Researcher: The binder covers a surface made mostly of strands, where hydrophobic side chains lie among polar and charged ones. The target is a putative endonuclease from Hydrogenispora ethanolica, possibly just one domain of it, and the binder is a nanobody.

Target sequence: MIRQNYRCSFGEIDLIAQEAEIWCFIEVKTRRNHYFGFGYEALNGAKKEHLIQSAYNYLQEHQLIDVPFRFDVVSIDFDSKGDFRIKLIKNAFCL

Starting nanobody: QVQLQESGGGLVQPGGSLRLSCAASGSISVINSMGWYRQTPGNQRELVATILNLGYAEYADSLKGRFTISRENAENTVYLQMNSLKPEDTAIYYCKYNEYGSGGNPRTYWGQGTQVTVSS

The two are predicted to dock like this:
Amino acid sequence: MIRQNYRCSFGEIDLIAQEAEIWCFIEVKTRRNHYFGFGYEALNGAKKEHLIQSAYNYLQEHQLIDVPFRFDVVSIDFDSKGDFRIKLIKNAFCL
Amino acid sequence: QVQLQESGGGLVQPGGSLRLSCAASGSISVINSMGWYRQTPGNQRELVATILNLGYAEYADSLKGRFTISRENAENTVYLQMNSLKPEDTAIYYCKYNEYGSGGNPRTYWGQGTQVTVSS
């Protein structure tokens, strides 16, 4: 994990990580944040645009030229037994 | 593959403290959890505490307040601080590593276990 809660003028990114040299820009959804029941594969258009612009801002800020990257969604549920239920959706959307 | 190295177990008097550590090495996933389970002879492994690399932690209800889990992501190492130890805490403590993929089912790795003995 590289960074949590990155903020810039275009919006914010919940989590930035690197997996097998691919930069991963990650939206994190918890049970407490699923009030309207968003699907794991879909973000609304405005949220997607803000995430994309923030990701490009991060790449430019850190001089990461022509690096592979993707957008992921992580859903976190907390079960009654104190364990985690995690769903990771890699490439949740494409540019 | 992930390998786990536990340390910090041993013999302690009631009321004492121990700190367990577990270092994960190998192919570390972007989203993972690490934690501790314990087992006594003839019983199933039971949750002690678990923590995501995102910082969310969960504990067995009976152990809240005495045990604290923490994590150093730069070294992929989890720690369990065990305070006010009681004879019933005597067990083999196993490090658990879960990696989470797109399928929702974790891949689980277990350490070899470290003995904690609280003797009166």
């Amino acid at each position: 994990m590289i960074r949590q809660n990155y903020r810039c003028s275009f919006g914010e990114i919940d989590l930035i990580a690197q997996e097998a040299e691919i930069w991963c820009f990650i939206e994190v959804k918890t049970r407490r944040n699923h009030y309207f029941g968003f699907g794991y594969e879909a973000l609304n258009g405005a949220k997607k645009e803000h995430l994309i612009q923030s990701a490009y801002n991060y790449l430019q800020e850190h001089q990461l030229i022509d690096v592979p990257f993707r957008f992921d969604v992580v859903s976190i549920d907390f079960d009654s037994k104190g364990d985690f239920r995690i769903k990771l959706i890699k490439n949740a959307f494409c540019l | 593959q992930v390998q786990l190295q536990e340390s910090g177990g041993g013999l302690v008097q009631p009321g004492g403290s121990l700190r367990l550590s577990c270092a994960a090495s190998g192919s570390i996933s972007v989203i993972n959890s690490m934690g501790w389970y314990r087992q006594t002879p003839g019983n199933q492994r039971e949750l002690v505490a678990t923590i995501l690399n995102l910082g969310y932690a969960e504990y067995a209800d009976s152990l809240k307040g005495r045990f604290t889990i923490s994590r150093e992501n730069a070294e992929n190492t989890v720690y369990l601080q065990m305070n006010s130890l009681k004879p019933e805490d005597t067990a083999i403590y196993y490090c658990k590593y879960n990696e989470y993929g797109s399928g929702g089912n974790p891949r689980t790795y277990w350490g070899q276990g470290t003995q904690v003995t609280v003797s009166s």

Modeller: All structures and outcomes here are computed, and none is measured. Numbering is sequential along each chain, with no antibody scheme. Each candidate is built on and compared with the incumbent, the best design so far.

Researcher: In the binder's CDR2, Leu52 rests on the target's Ile76, Phe84 and Ile86, and Tyr56 on its Thr30, Ile76, Phe78 and Phe84. How does predicted affinity change with Leu52 to Arg plus Tyr56 to Asn?

Modeller: It falls steeply, and no reliable pose emerges. Both edits bring polar groups to a hydrophobic patch, where shedding water is probably costly, but their effects cannot be separated.

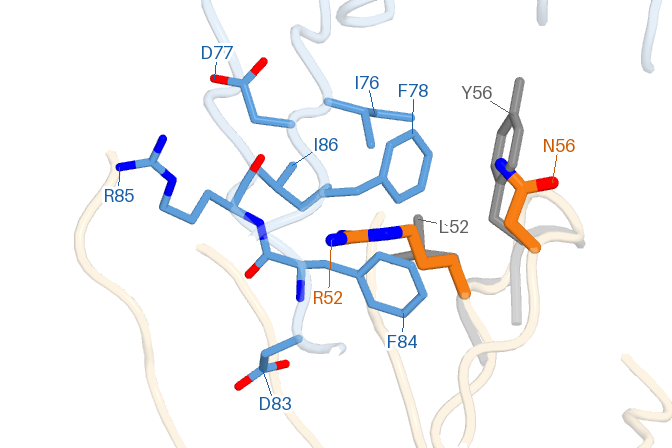
Leu52 to Arg and Tyr56 to Asn, overlaid on the earlier pose near target Ile76, Phe78, Phe84 and Ile86, with old side chains gray, new ones orange and target residues blue. These views use one predicted model apiece and draw its polar contacts as dashes; the text follows the consensus of the predictions, so the two can differ.

Researcher: Ile31 in CDR1 lies against the target's Val74. Is the interaction likely to be reinforced by Ile31 to Arg?

Modeller: No, likely undermined, and the binder cannot be placed with confidence. A long, charged side chain is presumably a poor partner for valine.

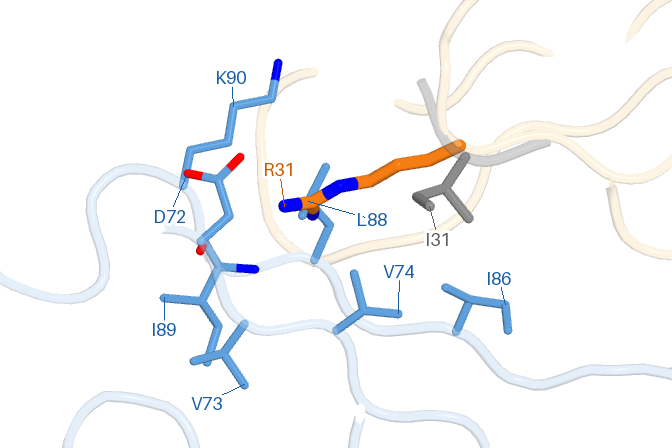
Ile31 to Arg, overlaid on the earlier pose near target Val74, Ile86 and Leu88.

Researcher: Is Leu52 to Phe alone, facing the target's Ile76, Phe84 and Ile86, predicted to bind more strongly than the incumbent?

Modeller: No, far more weakly, with no dependable pose. Phenylalanine is hydrophobic too, so shape seems to matter: a broad, rigid ring may not fit where leucine does.

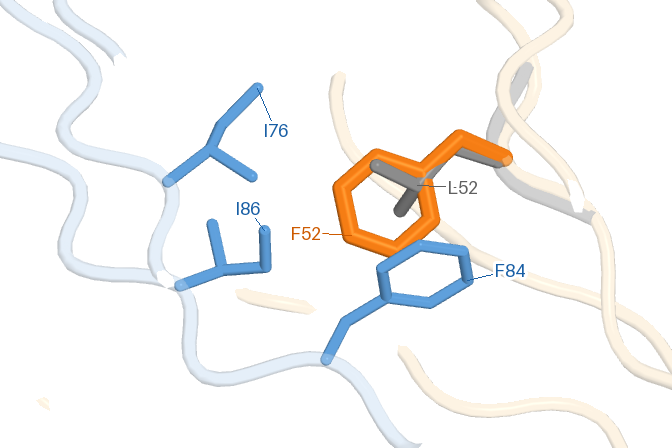
Leu52 to Phe, overlaid on the earlier pose near target Ile76, Phe84 and Ile86.

Researcher: Ala57 in CDR2 only grazes the target's Phe84. Is Ala57 to Met worth it?

Modeller: Not for binding; no real change is expected, and the incumbent stays. Methionine also just grazes Phe84, so its length apparently goes unused. The binder's Leu54 loses a backbone hydrogen bond to the target's Gln4 at no evident cost.

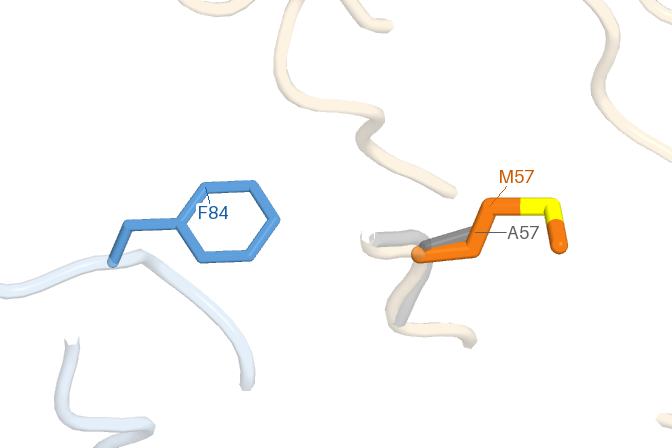
Ala57 to Met near target Phe84, with the old binder overlaid on the new pose.

Researcher: Besides making that bond in the incumbent, Leu54 leans on the target's Leu15. Describe the predicted effect of Leu54 to Gly.

Modeller: Predicted affinity falls, and the pose becomes uncertain. Glycine has no side chain to cover Leu15, and it may also loosen CDR2.

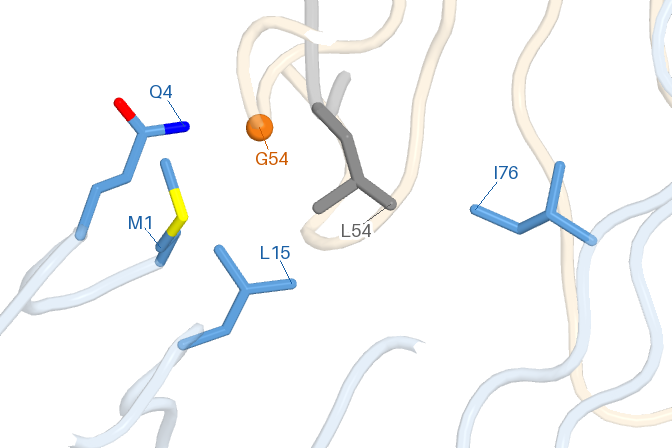
Leu54 to Gly, with target Gln4, Leu15 and Ile76.

Researcher: Ile51 in CDR2 brushes the target's Phe84, and Ser102 in CDR3 brushes its Leu88. Are Ile51 to Asp and Ser102 to Phe together likely to reinforce the interaction?

Modeller: No, it is likely left as is, so neither is kept. Asp51 remains marginal, while Phe102 meets the target's Glu19, Leu88 and Lys90. However, binder Val30 leaves target Ala17, and the backbone bond to Gln4 disappears. The gains and losses may cancel.

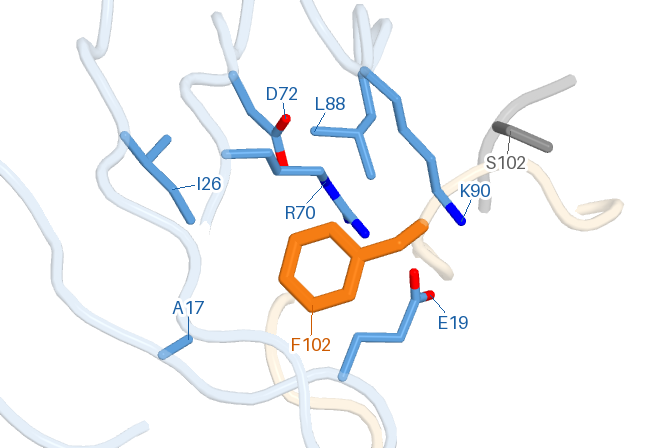
Ser102 to Phe near target Glu19, Leu88 and Lys90, with the old binder overlaid on the new pose.

Researcher: Glu58 in CDR2 sits against the target's Gly82 and Phe84. Is the Glu58 to Arg candidate a stronger binder than the incumbent?

Modeller: Yes, it is predicted to be stronger and becomes the incumbent. Arg58 lies against Phe78 and Phe84 and hydrogen-bonds to the Gly82 backbone. Binder Leu47 and Thr50 now reach target Asp83, Thr50 with a hydrogen bond, although Val30 leaves Ala17 and Tyr56 leaves Phe78. Arginine probably suits the site because it can both cover aromatic rings and donate to a carbonyl. Removing a negative charge near Asp83 may also help.

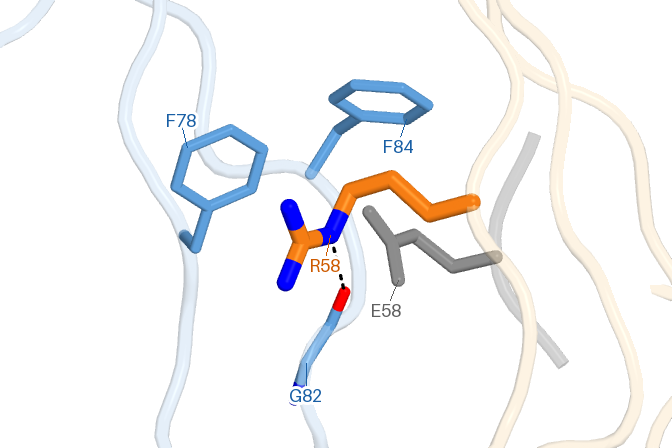
Glu58 to Arg, with target Phe78, Gly82 and Phe84.

Researcher: Gly55 in CDR2 has no lasting contact with the target. Is Gly55 to Pro worthwhile?

Modeller: Not for binding, which is expected to stay level, so glycine remains. Proline just reaches the target's Gln4. Binder Ser33 gains a hydrogen bond to Asp83, Arg58 gains one to the Ser80 backbone, and Tyr56 regains Phe78. Meanwhile, Tyr37 loses its bond to Asp83 and Leu47 its contact there. It looks like an even trade.

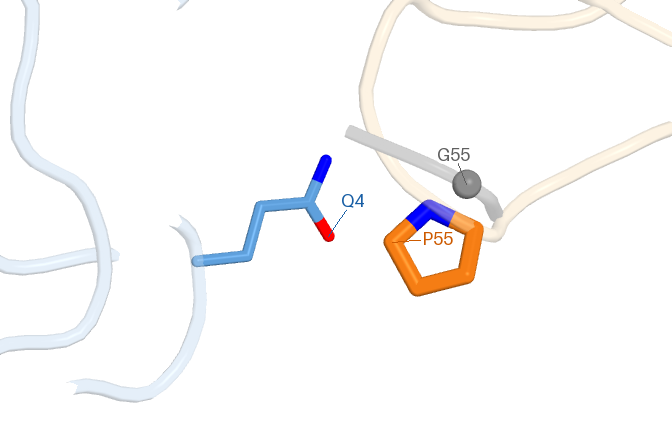
Gly55 to Pro, with target Gln4.

Researcher: Val30 in CDR1 touches the target's Glu19, while Asn105 in CDR3 has no regular partner. What happens to predicted affinity with Val30 to Ile and Asn105 to Asp?

Modeller: It rises, and both edits are carried forward. Ile30 spans the target's Ala17, Glu19 and Leu88, whereas Asp105 still has no lasting contact. The added hydrophobic reach is a plausible cause, though neither edit is tested alone.

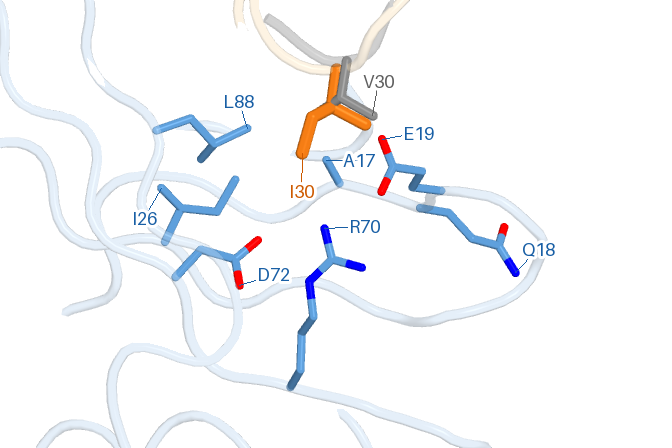
Val30 to Ile, with target Ala17, Glu19 and Leu88.

Researcher: The binder's Ile31 now rests on the target's Val74 and Ile86. Is Ile31 to Ser likely to reinforce the interaction?

Modeller: No, it is likely to be badly undermined. Ser31 touches Leu88 instead. Binder Ile30 gains target Cys24, Tyr100 gains Arg85, and Gly101 forms a backbone hydrogen bond with Leu88, yet these do not compensate. Taken with the arginine result, this suggests that position 31 needs hydrophobic bulk.

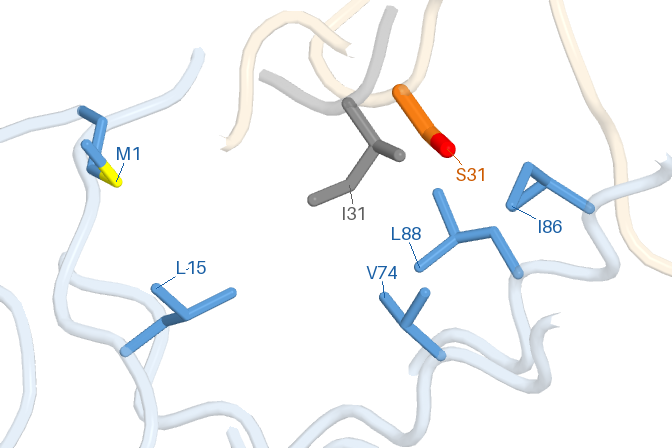
Ile31 to Ser, with target Val74, Ile86 and Leu88.

Researcher: The binder's Leu54 contacts target Leu15, and Ala57 skims Phe84. Does Leu54 to Ile with Ala57 to Thr make a stronger binder?

Modeller: Yes, stronger by prediction, and this candidate takes over. Ile54 contacts both Gln4 and Leu15, while Thr57 has no steady partner. Binder Ile30 gains target Ile26, Ile31 gains Leu15, and Lys96 forms a salt bridge with Asp79. The differently branched side chain may seat CDR2 better, but the credit belongs to the pair.

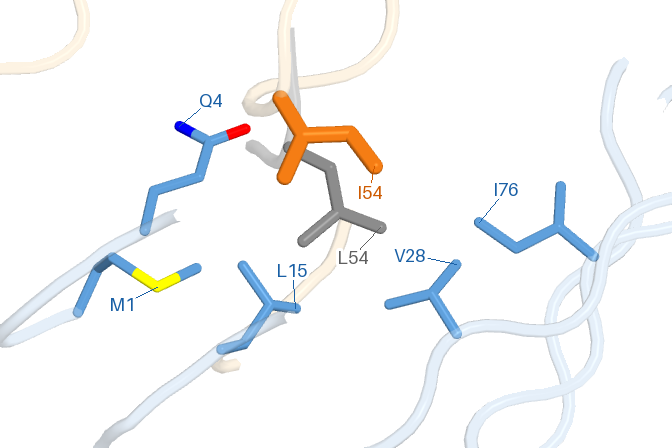
Leu54 to Ile, with target Gln4, Leu15 and Val28.

Researcher: The binder's Tyr56 now only skims target Phe84, and Glu99 in CDR3 skims Ile86. Is it worth making Tyr56 to Asp and Glu99 to Ile?

Modeller: Probably not; binding is predicted to drop sharply, with no trustworthy pose. Such light contacts hardly explain that. A carboxylate beside the hydrophobic patch may be unwelcome, or isoleucine may disturb CDR3.

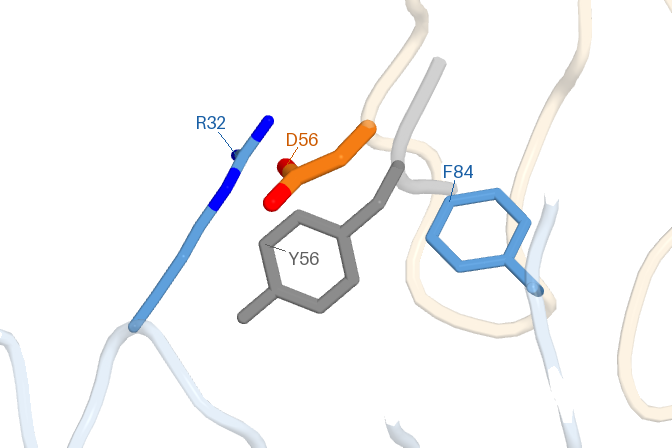
Tyr56 to Asp, overlaid on the earlier pose near target Arg32 and Phe84.

Researcher: Arg107 in CDR3 has no persistent target contact. Describe the change in predicted affinity from Arg107 to Tyr.

Modeller: Predicted affinity rises, making this the incumbent. Tyr107 has no persistent contact either. Elsewhere, binder Tyr56 settles on target Ile76 and Phe84, and Ile30 trades Ile26 for Leu88, while Ile31 leaves Leu15 and Ser33 leaves Phe84. The contacts offer no clear explanation, and the effect may be indirect, through the shape of CDR3.

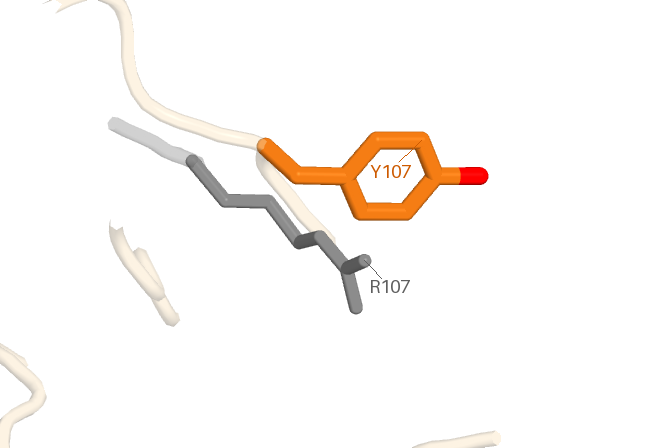
Arg107 to Tyr, with no target residue near enough to draw.

Researcher: The binder's Leu52 lies on target Phe84 and Ile86, and its neighbour Asn53 has no stable contact. Would Leu52 to Gly with Asn53 to Lys reinforce the interaction?

Modeller: No, it is likely to be severely undermined, and no convincing pose is found. Leaving a gap over Phe84 and Ile86 is the probable cause, though lysine may contribute.

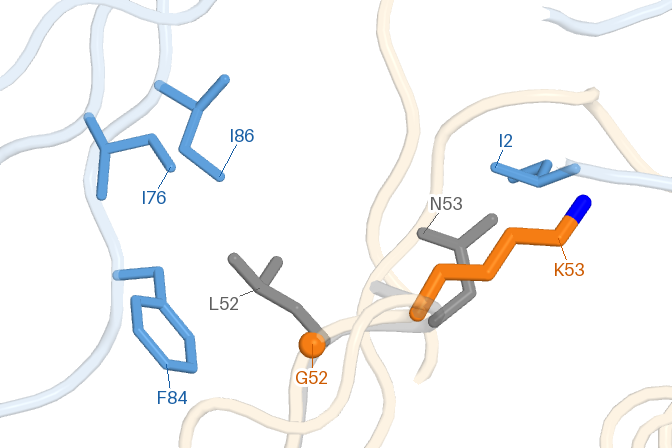
Leu52 to Gly and Asn53 to Lys, overlaid on the earlier pose near target Ile76, Phe84 and Ile86.

Researcher: The binder's Arg58 covers target Phe78 and Phe84 and bonds to the Gly82 backbone. Is Arg58 to Ile stronger than the incumbent?

Modeller: No, it is predicted to be much weaker. Ile58 touches Phe78, Gly82, Asp83 and Phe84, but its side chain cannot make the hydrogen bond, and binder Leu47 loses Gly82 and Asp83. Hydrophobic contact alone seems insufficient here.

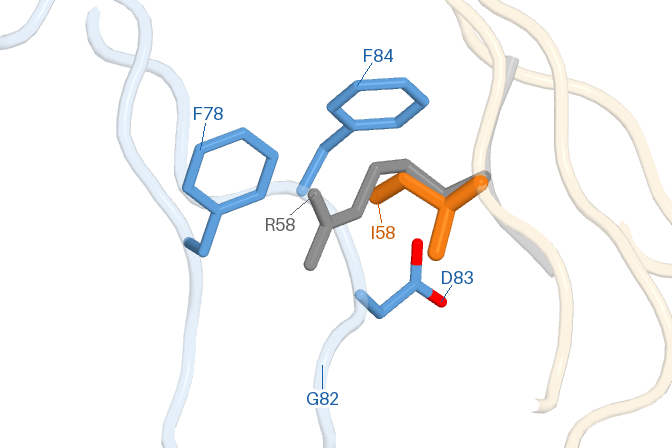
Arg58 to Ile, with target Phe78, Gly82, Asp83 and Phe84.

Researcher: Gly103 in CDR3 just reaches the target's Lys87. Is there any value in Gly103 to Lys?

Modeller: Not for binding; little change is expected, so the incumbent stands. Lys103 only brushes the target's Arg85 and Lys87, and probably stays exposed enough for the like charges to matter little.

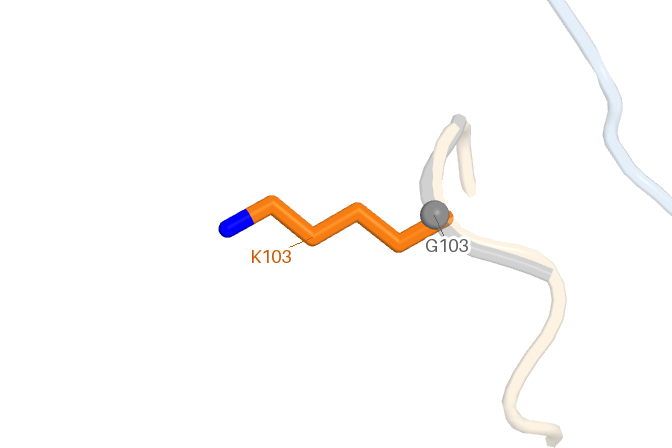
Gly103 to Lys, with no target residue near enough to draw.

Researcher: The binder's Ile51 grazes target Phe84, while Arg58 engages Phe78, Gly82 and Phe84. How does predicted affinity respond to Ile51 to Tyr plus Arg58 to Tyr?

Modeller: It falls a long way. Tyr51 stays marginal, and Tyr58 touches only Gly82, without the hydrogen bond. Binder Ile54 gains target Val28, but Tyr37 and Thr50 lose their bonds to Asp83, and Leu47 loses its contact there. Given the isoleucine result at 58, removing arginine is the likelier cause, although Tyr51 may add to it.

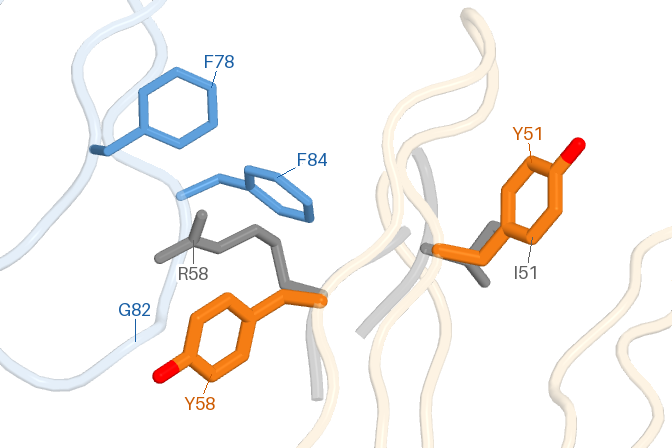
Arg58 to Tyr and Ile51 to Tyr, with target Phe78, Gly82 and Phe84.

Researcher: The binder's Ile30 lies against target Glu19 and Leu88. Is the interaction likely to be reinforced by Ile30 to Ser?

Modeller: No, likely much weakened. Ser30 gives up both partners and only brushes the target's Met1, and binder Ile31 loses Ile86. A new hydrogen bond from binder Tyr100 to the Phe84 backbone does not make up for this. Serine seems too small and polar to hold CDR1 in place.

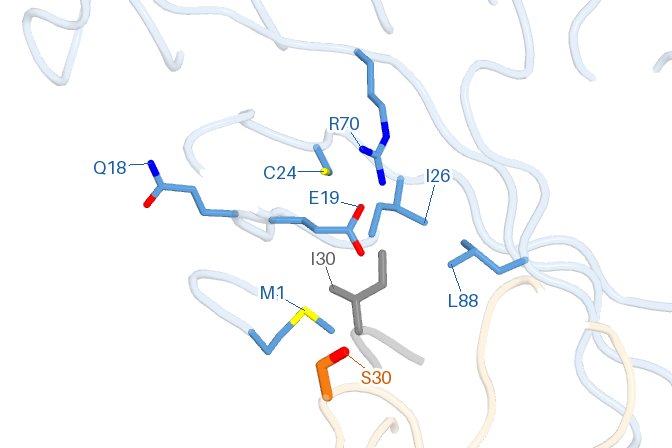
Ile30 to Ser, with target Met1, Glu19 and Leu88.

Researcher: Consider Leu52 to Ser alone, where the leucine covers target Phe84 and Ile86. Is that a stronger binder?

Modeller: No, far weaker in the prediction. Ser52 keeps Phe84 but loses Ile86, and the pose shifts. Binder Leu47 and Thr50 both leave Asp83, taking Thr50's hydrogen bond with them. Leucine seems to position the binder as well as fill this site.

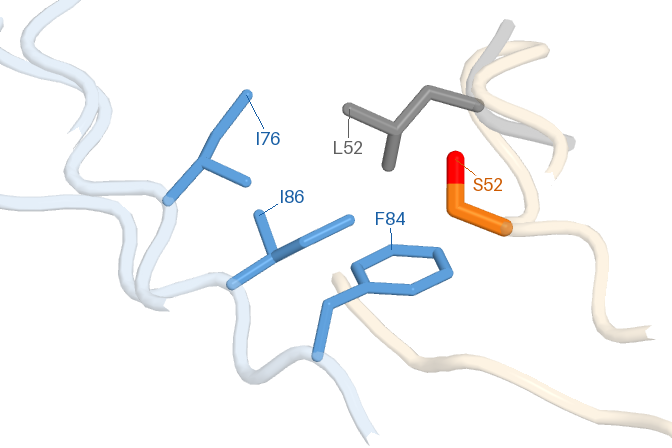
Leu52 to Ser, with target Ile76, Phe84 and Ile86.

Researcher: Which design comes out best overall?

Modeller: The one carrying Val30 to Ile, Leu54 to Ile, Ala57 to Thr, Glu58 to Arg, Asn105 to Asp and Arg107 to Tyr. It is predicted to bind far better than the starting nanobody, with a confidently modelled interface.

Its sequence is: QVQLQESGGGLVQPGGSLRLSCAASGSISIINSMGWYRQTPGNQRELVATILNIGYTRYADSLKGRFTISRENAENTVYLQMNSLKPEDTAIYYCKYNEYGSGGDPYTYWGQGTQVTVSS

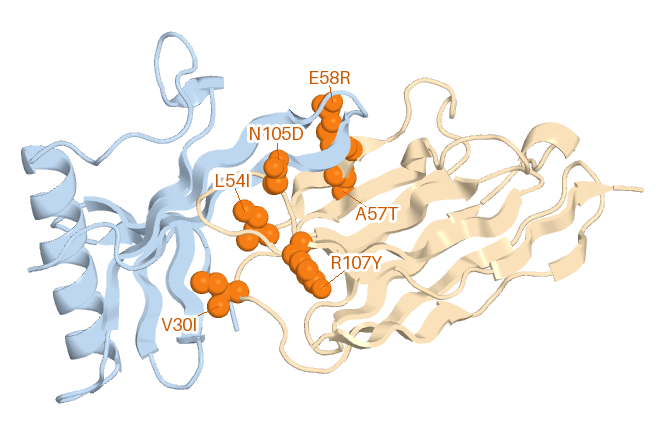
The whole final complex, with the target pale blue, the binder pale orange and side chains that differ from the start as orange spheres.

Researcher: What does this target want from a binder?

Modeller: The predictions favor well-fitted aliphatic side chains over its hydrophobic strands. On the binder, that means Leu52 over target Phe84 and Ile86, Ile31 over Val74 and Ile86, Ile30 against Glu19 and Leu88, and Ile54 on Leu15. Binder Tyr56 and Tyr100 extend the cover over Ile76, Phe84 and Ile86.

Beside that patch, they favor arginine at binder position 58, lying on Phe78 and Phe84 and bonding to the Gly82 backbone. The target's Asp83 takes hydrogen bonds from binder Tyr37 and Thr50 and a salt bridge from Lys96, with Leu47 alongside. Backbone bonds join binder Ile54 to target Gln4 and Gly101 to Leu88. Tyrosine is also favored at 107, for reasons that remain unclear.

The predictions argue against serine at binder positions 30, 31 or 52, arginine at 31, glycine at 54, phenylalanine at 52, and giving up arginine at 58. Small polar residues at 56 are suspect too, though they appear only in paired edits. Adding bulk at marginal positions such as 55, 57 and 103 brings no predicted gain by itself.